# A nanobody at the tryptophan site of a thioredoxin domain

A tryptophan, just ahead of a Cys-Lys-Pro-Cys motif, is the landmark of this site on our target, a thioredoxin domain-containing protein. The binder is a nanobody. Nothing here has been made or tested: structures and binding effects alike are computed.

Target sequence: MSRIVELSAPQFARFVAKGSSVVLFSASWCKPCKEMKPVFVDLEAKLHALAVFGKIDIAVSPTIAQMYGIRTVPSLAVFHEGRLLKVFAGSKSVSALKKAIVTELEDAS

Starting binder: EVQLVESGGGVVQPGGSLRLSCAASGFTISSYTMYWYRQAAGIERELIAAISSDGSTKYVDSVKGRFTISRDNSENTMYLQMNSLRAEDTGLYYCARMGMYAGVSSVRFEGFSWGQGTLVTVSS

Backbone model:
Amino acid sequence: MSRIVELSAPQFARFVAKGSSVVLFSASWCKPCKEMKPVFVDLEAKLHALAVFGKIDIAVSPTIAQMYGIRTVPSLAVFHEGRLLKVFAGSKSVSALKKAIVTELEDAS
Amino acid sequence: EVQLVESGGGVVQPGGSLRLSCAASGFTISSYTMYWYRQAAGIERELIAAISSDGSTKYVDSVKGRFTISRDNSENTMYLQMNSLRAEDTGLYYCARMGMYAGVSSVRFEGFSWGQGTLVTVSS
């Protein structure tokens, strides 16, 4: 939890610009988003050596979600060097996401 | 057709108060999460407050204790009571509805429906 950055709109570009990052797009009062919270915490704990983790509420910045074509929440977006690599839509298990994220980051390097 | 019409903006002195209204048509306001945003010149719209269908509210830190979001379901209208206004509160204020469609593992959103905005100017 302490290493997951709650992103504002001005912080977003800086956050994804260098290295690898994983961003959870969520919304308040969204049941699948609530289910994704512990999954995202667990993913951060397992993958913090490979990427920085951030979270953004789509109401905080509707423009950013639109920019990346994100139309569902929760959505987990993987970035490398400012480029969006992959979006994983919907709540999913830790094991499925960990495997997929590691694959995306390895392919980007 | 979904429509949102903001009103109640104006010029006030620092420390003053205004009450903004957002009249909704084409949907039942109490069935959605409704939002207030503001936009100062040259920057992106900033979320300031939200009220959910169950009536729970959220505020950004810069307005907590000064602004109150509420709604009147019989008038299908949302309000923003703004007290202790400061120069930094100057901007165009928009109400918004986020269109949400629930699925099994996700919520699809159709973007936001926006009003045209009402201008608030806080100046001495």

Numbering runs sequentially along each chain, without an antibody scheme, and residues belong to the binder unless marked as the target's. Each variant is built on the reference, the best design so far, and compared with it.

## The tryptophan and its surroundings

Q: Thr33 rests on target Trp29, Ser56 grazes it, and Ser105 shares a backbone hydrogen bond with target Ser91. Do arginine in place of Thr33, glycine in place of Ser56 and tyrosine in place of Ser105 strengthen binding?

A: No, predicted binding stays about the same, and the reference stands. Gly56 makes no lasting contact, while Arg33 and Tyr105 keep the old ones. A backbone bond plausibly asks little of its side chain.

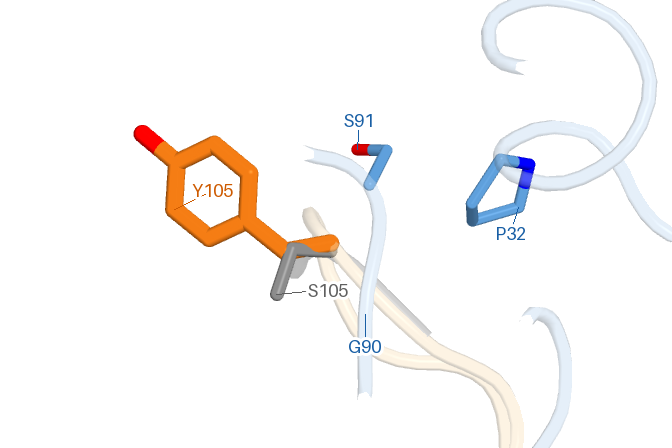
Tyrosine in place of Ser105 near target Pro32, Gly90 and Ser91, with the old side chain gray, the new orange and the target blue. In every panel, a dashed line is a polar contact in that particular model; a bond that most other predictions lack is treated as absent in the text.

Q: Tyr35 touches target Ala59, Lys58 target Ser28 and Trp29, and Arg108 target Thr72. In your view, does the binder stick better with arginine in place of both Tyr35 and Lys58, and serine in place of Arg108?

A: No, predicted binding is worse. No reliable pose emerges, so contacts cannot tell us which change is responsible.

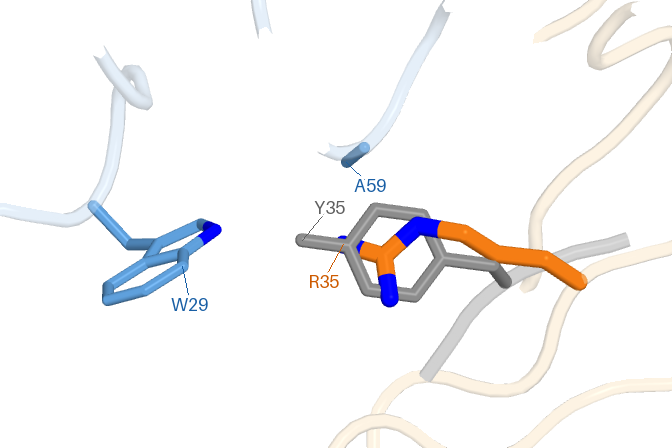
Arginine in place of Tyr35, with target Trp29 and Ala59.

## CDR3 along the target backbone

Q: Val107 lies against target Cys30 and Pro32. Phe109 nestles among target Ile58, Ala65 and Ile70 through Val73. Their backbones pair with target Val73 and Arg71, respectively. Would serine in place of Val107 and glutamate in place of Phe109 compromise the hold?

A: Yes, that is the prediction, and the binder's placement becomes uncertain. Polar side chains probably suit these largely nonpolar patches poorly.

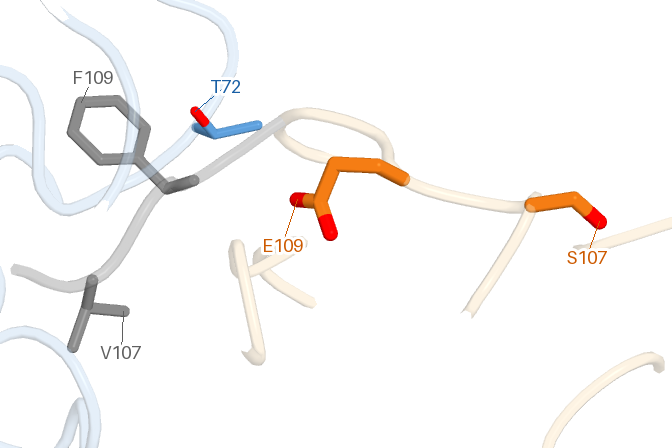
Glutamate in place of Phe109 and serine in place of Val107, reference overlaid, with target Thr72.

Q: What should we expect from methionine in place of Phe109, in that hollow by target Ile58?

A: Binding is predicted to be impaired, with no dependable pose. Being nonpolar is apparently not enough; a flexible chain may fill the hollow less firmly.

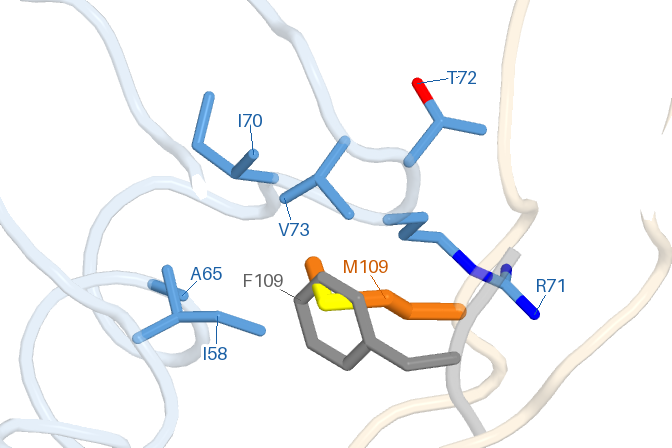
Methionine in place of Phe109, with target Ile58, Ala65, Ile70 and Val73.

Q: Arg108 and Phe109 both touch target Thr72. Do methionine in place of Arg108 and glycine in place of Phe109 strengthen binding?

A: No, modelled binding weakens and the pose is unresolved. Glycine presumably leaves the hollow empty, though either change could contribute.

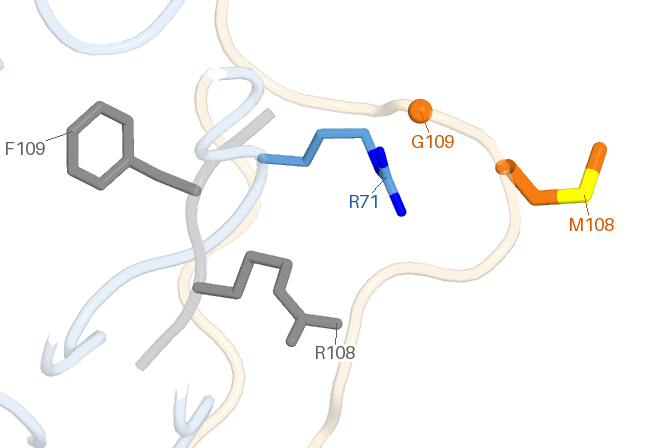
Glycine in place of Phe109 and methionine in place of Arg108, reference overlaid, with target Arg71.

Q: Ser106 only brushes target Pro32, Thr72, Val73, Pro74 and Gly90. Would you say glycine in place of Ser106 makes the binder stick better?

A: No, predicted binding stays roughly where it was. The touch on target Pro74 goes, as does Arg108's packing against target Thr72, suggesting neither is essential.

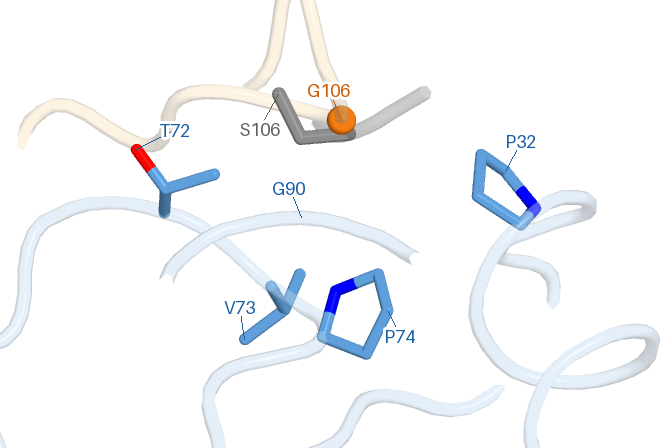
Glycine in place of Ser106, with target Pro32, Thr72, Pro74 and Gly90.

Q: Recall Tyr35 on target Ala59, Ser105 bonded to target Ser91, and the lightly engaged Ser106. Would aspartate in place of Tyr35, with threonine in place of both serines, compromise the hold?

A: Yes, the computed hold is weaker, and no trustworthy pose remains. Trading an aromatic ring for a short acid is a plausible cause, but is not isolated.

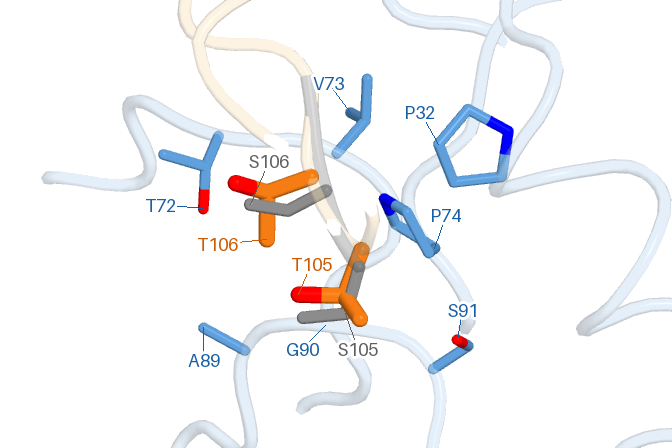
Threonine in place of Ser105 and Ser106, with target Pro32, Thr72, Gly90 and Ser91.

Q: Met98 leans on target Ile58. How should isoleucine in place of Met98 compare with the reference?

A: Predicted binding is comparable. Ile98 keeps that contact, and Trp114 now meets target Pro62. Either nonpolar side chain seems adequate.

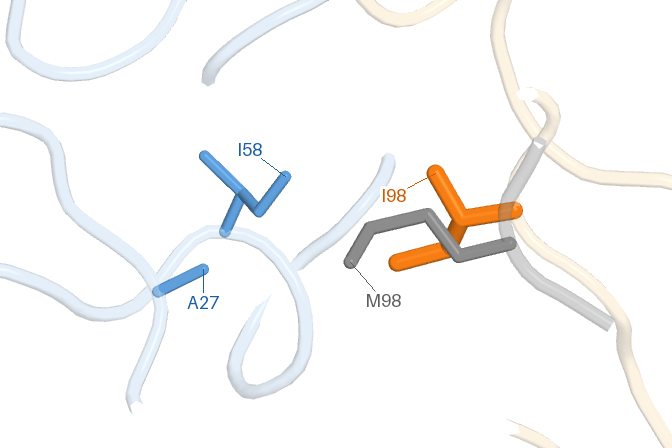
Isoleucine in place of Met98, with target Ala27 and Ile58.

Q: Ser105 pairs with target Ser91, and Val107 covers target Cys30 and Pro32. Do alanine in place of Ser105 and arginine in place of Val107 strengthen binding?

A: No, predicted binding weakens, without a settled pose. Since position 105 accepted tyrosine earlier, suspicion falls on arginine's charge against a nonpolar patch.

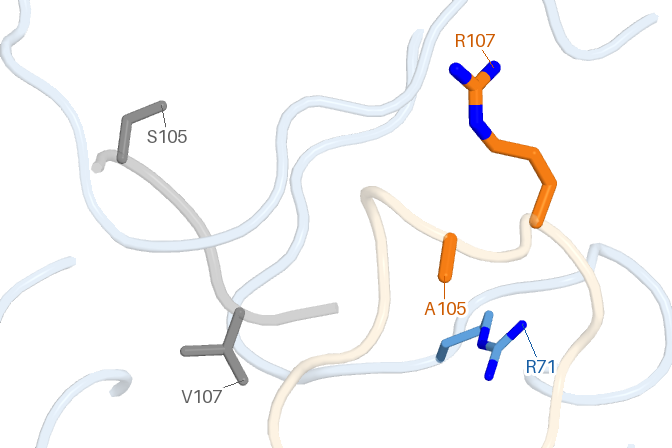
Arginine in place of Val107 and alanine in place of Ser105, reference overlaid, with target Arg71.

Q: Return to the neighbours touching target Thr72. Do you think aspartate in place of Arg108 and threonine in place of Phe109 help the binder stick?

A: No, computed binding is worse, and the binder cannot be placed reliably. Threonine may be too small and polar, and the charge reversal may also matter.

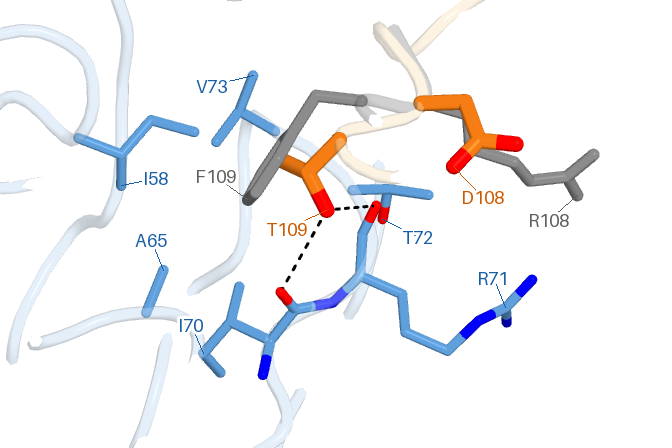
Threonine in place of Phe109 and aspartate in place of Arg108, with target Ile58, Arg71 and Thr72.

## Serines in CDR2 and CDR3

Q: Ser56 skims target Trp29. Would isoleucine in place of Ser56 compromise the hold?

A: Unlikely; the predicted hold stays about the same. Like glycine earlier, isoleucine finds no steady contact, so this side chain probably contributes little.

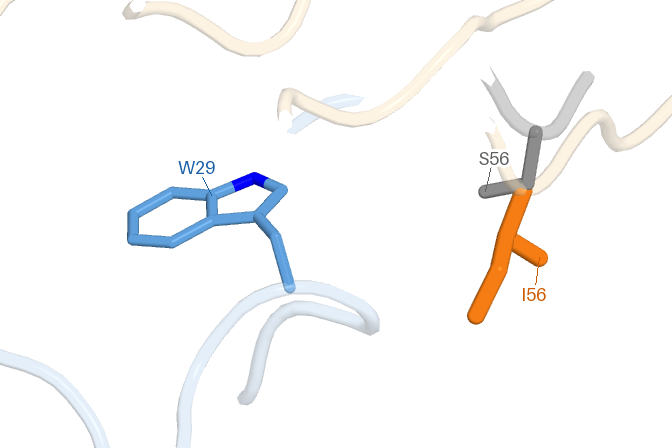
Isoleucine in place of Ser56, with target Trp29.

Q: Ser106 sits loosely by target Thr72 and Gly90. What do we expect from alanine in place of Ser106?

A: Modelled binding is comparable, with the same faint contacts. The serine hydroxyl appears dispensable.

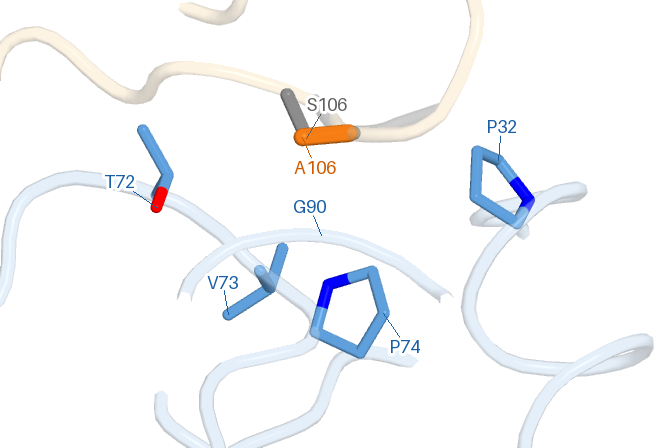
Alanine in place of Ser106, with target Pro32, Thr72 and Gly90.

## The hollow and the cysteine motif

Q: Our reference is still the starting binder, with Phe109 beside target Ile58 and Ile70. Does glutamate in place of Phe109, alone, strengthen binding?

A: No, predicted binding gets weaker and the pose is doubtful. Burying a charge among nonpolar groups is probably costly.

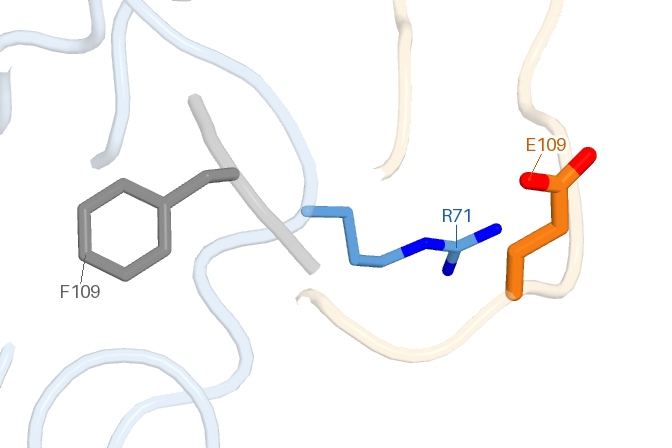
Glutamate in place of Phe109, reference overlaid, with target Arg71.

Q: Val107 contacts target Cys30 and Pro32 and pairs with the backbone of target Val73. What is your view: does tyrosine in place of Val107 make the binder stick better?

A: Yes, predicted binding improves greatly, and this variant becomes the reference. Tyr107 keeps those contacts and adds a hydrogen bond to the backbone of target Lys31, while Met100 settles against target Ala27. The ring likely preserves nonpolar packing while carrying its hydroxyl to a partner valine cannot reach.

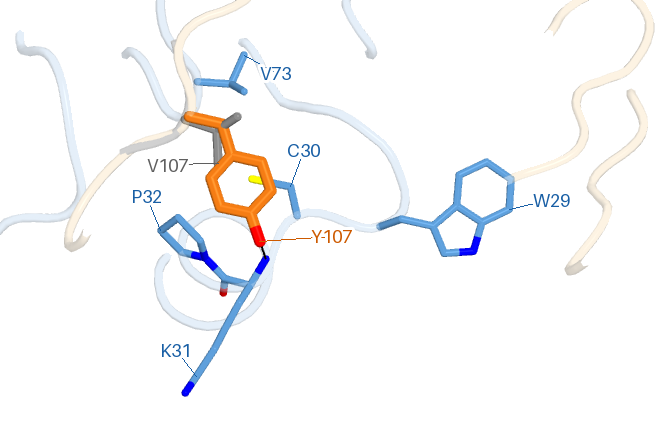
Tyrosine in place of Val107, with target Cys30, Lys31, Pro32 and Val73.

Q: Thr33 touches target Trp29, Ser106 hovers by target Thr72, and Phe109 fills the hollow. Would valine in place of Thr33, glutamine in place of Ser106 and isoleucine in place of Phe109 compromise the hold?

A: Unlikely; the hold is predicted to tighten, and all three enter the reference. Val33 stays on target Trp29. Gln106 hydrogen-bonds to target Thr72 and presses against it and target Gly90. Ile109 retains the backbone bond and packing around target Ile58, but loses target Ala65 and Ile70; Tyr37 also loses contact with target Pro62.

Glutamine's reach may supply the gain, and branched isoleucine may sit more firmly than methionine, but no change can be credited alone.

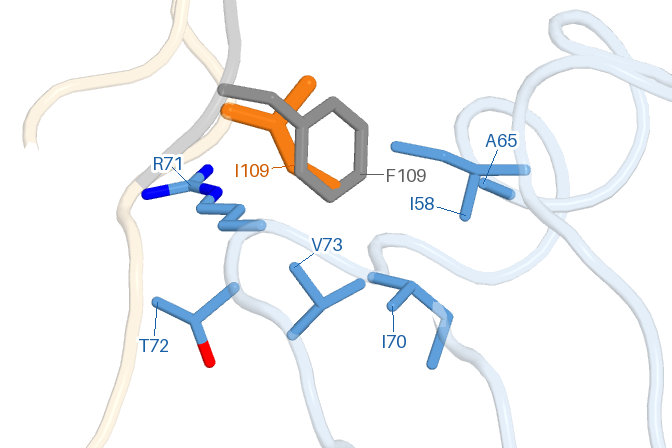
Isoleucine in place of Phe109, with target Ile58, Arg71, Thr72 and Val73.

## The middle of CDR3 and the CDR1 face

Q: Ala102 has no persistent target contact, and Val104 just brushes target Pro32. What outcome do you expect from proline in place of Ala102 and alanine in place of Val104?

A: Predicted binding improves, and both join the reference. The contacts are unchanged and do not explain it. Proline might stiffen the loop, but that is conjecture.

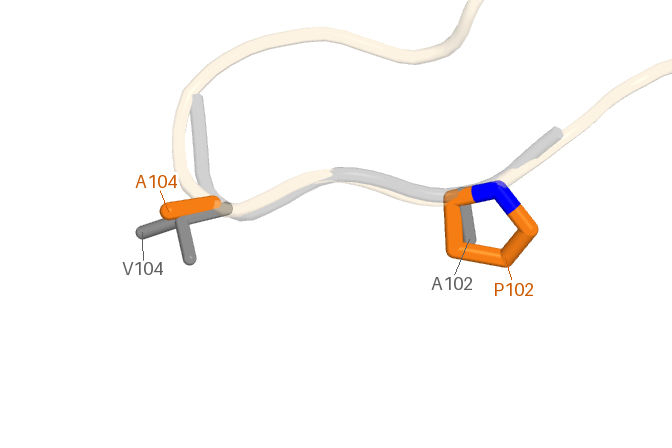
Alanine in place of Val104 and proline in place of Ala102.

Q: Tyr35 rests against target Ala59. Does methionine in place of Tyr35 strengthen binding?

A: No, predicted binding gets far weaker. Met35 scarcely reaches target Ala59, and target Trp29 gains contact with Met98 while losing Ser56. The broad ring probably supports this face, consistent with the poorer variants carrying arginine or aspartate here.

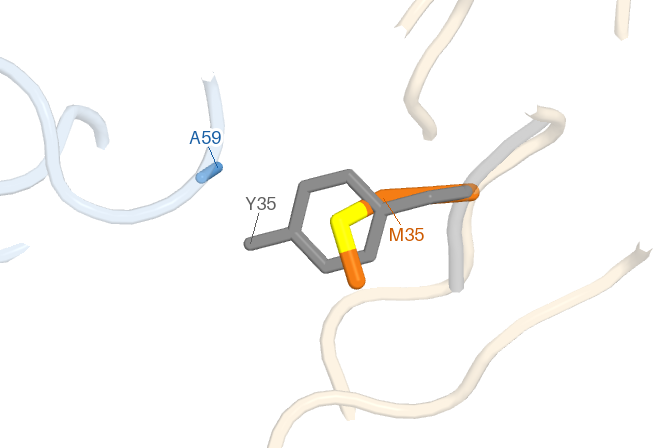
Methionine in place of Tyr35, with target Ala59.

Q: Val33 meets target Trp29, Met100 target Ala27, and Tyr107 target Cys30 through Pro32. Would you expect better sticking with methionine in place of Val33, phenylalanine in place of Met100 and isoleucine in place of Tyr107?

A: No, computed binding is far worse. Met33 keeps its contact, but Phe100 finds no stable partner. Ile107 preserves the packing and backbone pairing yet lacks the hydrogen bond to target Lys31, and Lys58 loses its bond and packing with target Ser28. These losses plausibly add up.

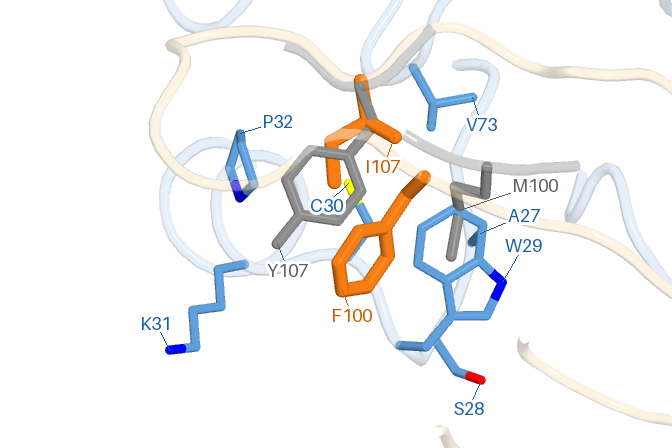
Isoleucine in place of Tyr107 and phenylalanine in place of Met100, with target Ala27, Cys30, Lys31 and Pro32.

## The whole interface

The best design carries Val33, Pro102, Ala104, Gln106, Tyr107 and Ile109. It is predicted to bind far better than the start, with a confidently modelled interface.

Final binder: EVQLVESGGGVVQPGGSLRLSCAASGFTISSYVMYWYRQAAGIERELIAAISSDGSTKYVDSVKGRFTISRDNSENTMYLQMNSLRAEDTGLYYCARMGMYPGASQYRIEGFSWGQGTLVTVSS

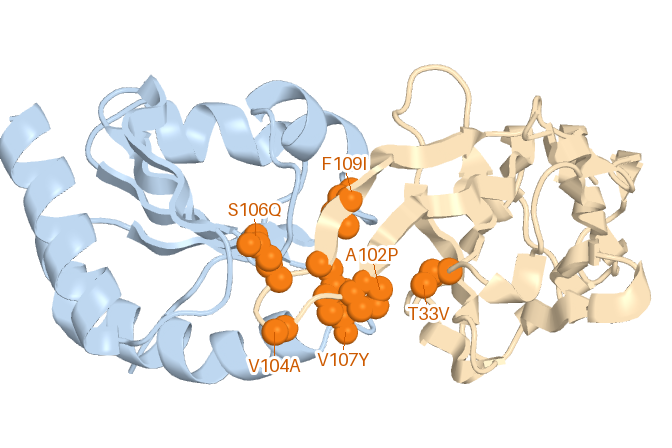
The final complex, target pale blue and binder pale orange, with side chains that differ from the start as orange spheres.

The predictions favor a CDR3 whose backbone at 105, 107 and 109 pairs with target Ser91, Val73 and Arg71. Tyrosine at 107, combining packing with a hydrogen bond, is the clearest individual gain. Position 109 suits a firm nonpolar side chain: phenylalanine, or isoleucine in the final setting. Gln106 and Val33 are supported only alongside Ile109, and Pro102 and Ala104 only as a pair.

Elsewhere, the predictions favor keeping Tyr35 against target Ala59, beside Tyr37 and Leu47, while Val33 and CDR2 surround target Trp29. Positions 56 and 105 appear tolerant. They disfavor methionine at 35 or 109 and glutamate at 109 and, less certainly, charges at 35, serine or arginine at 107, and small residues at 109.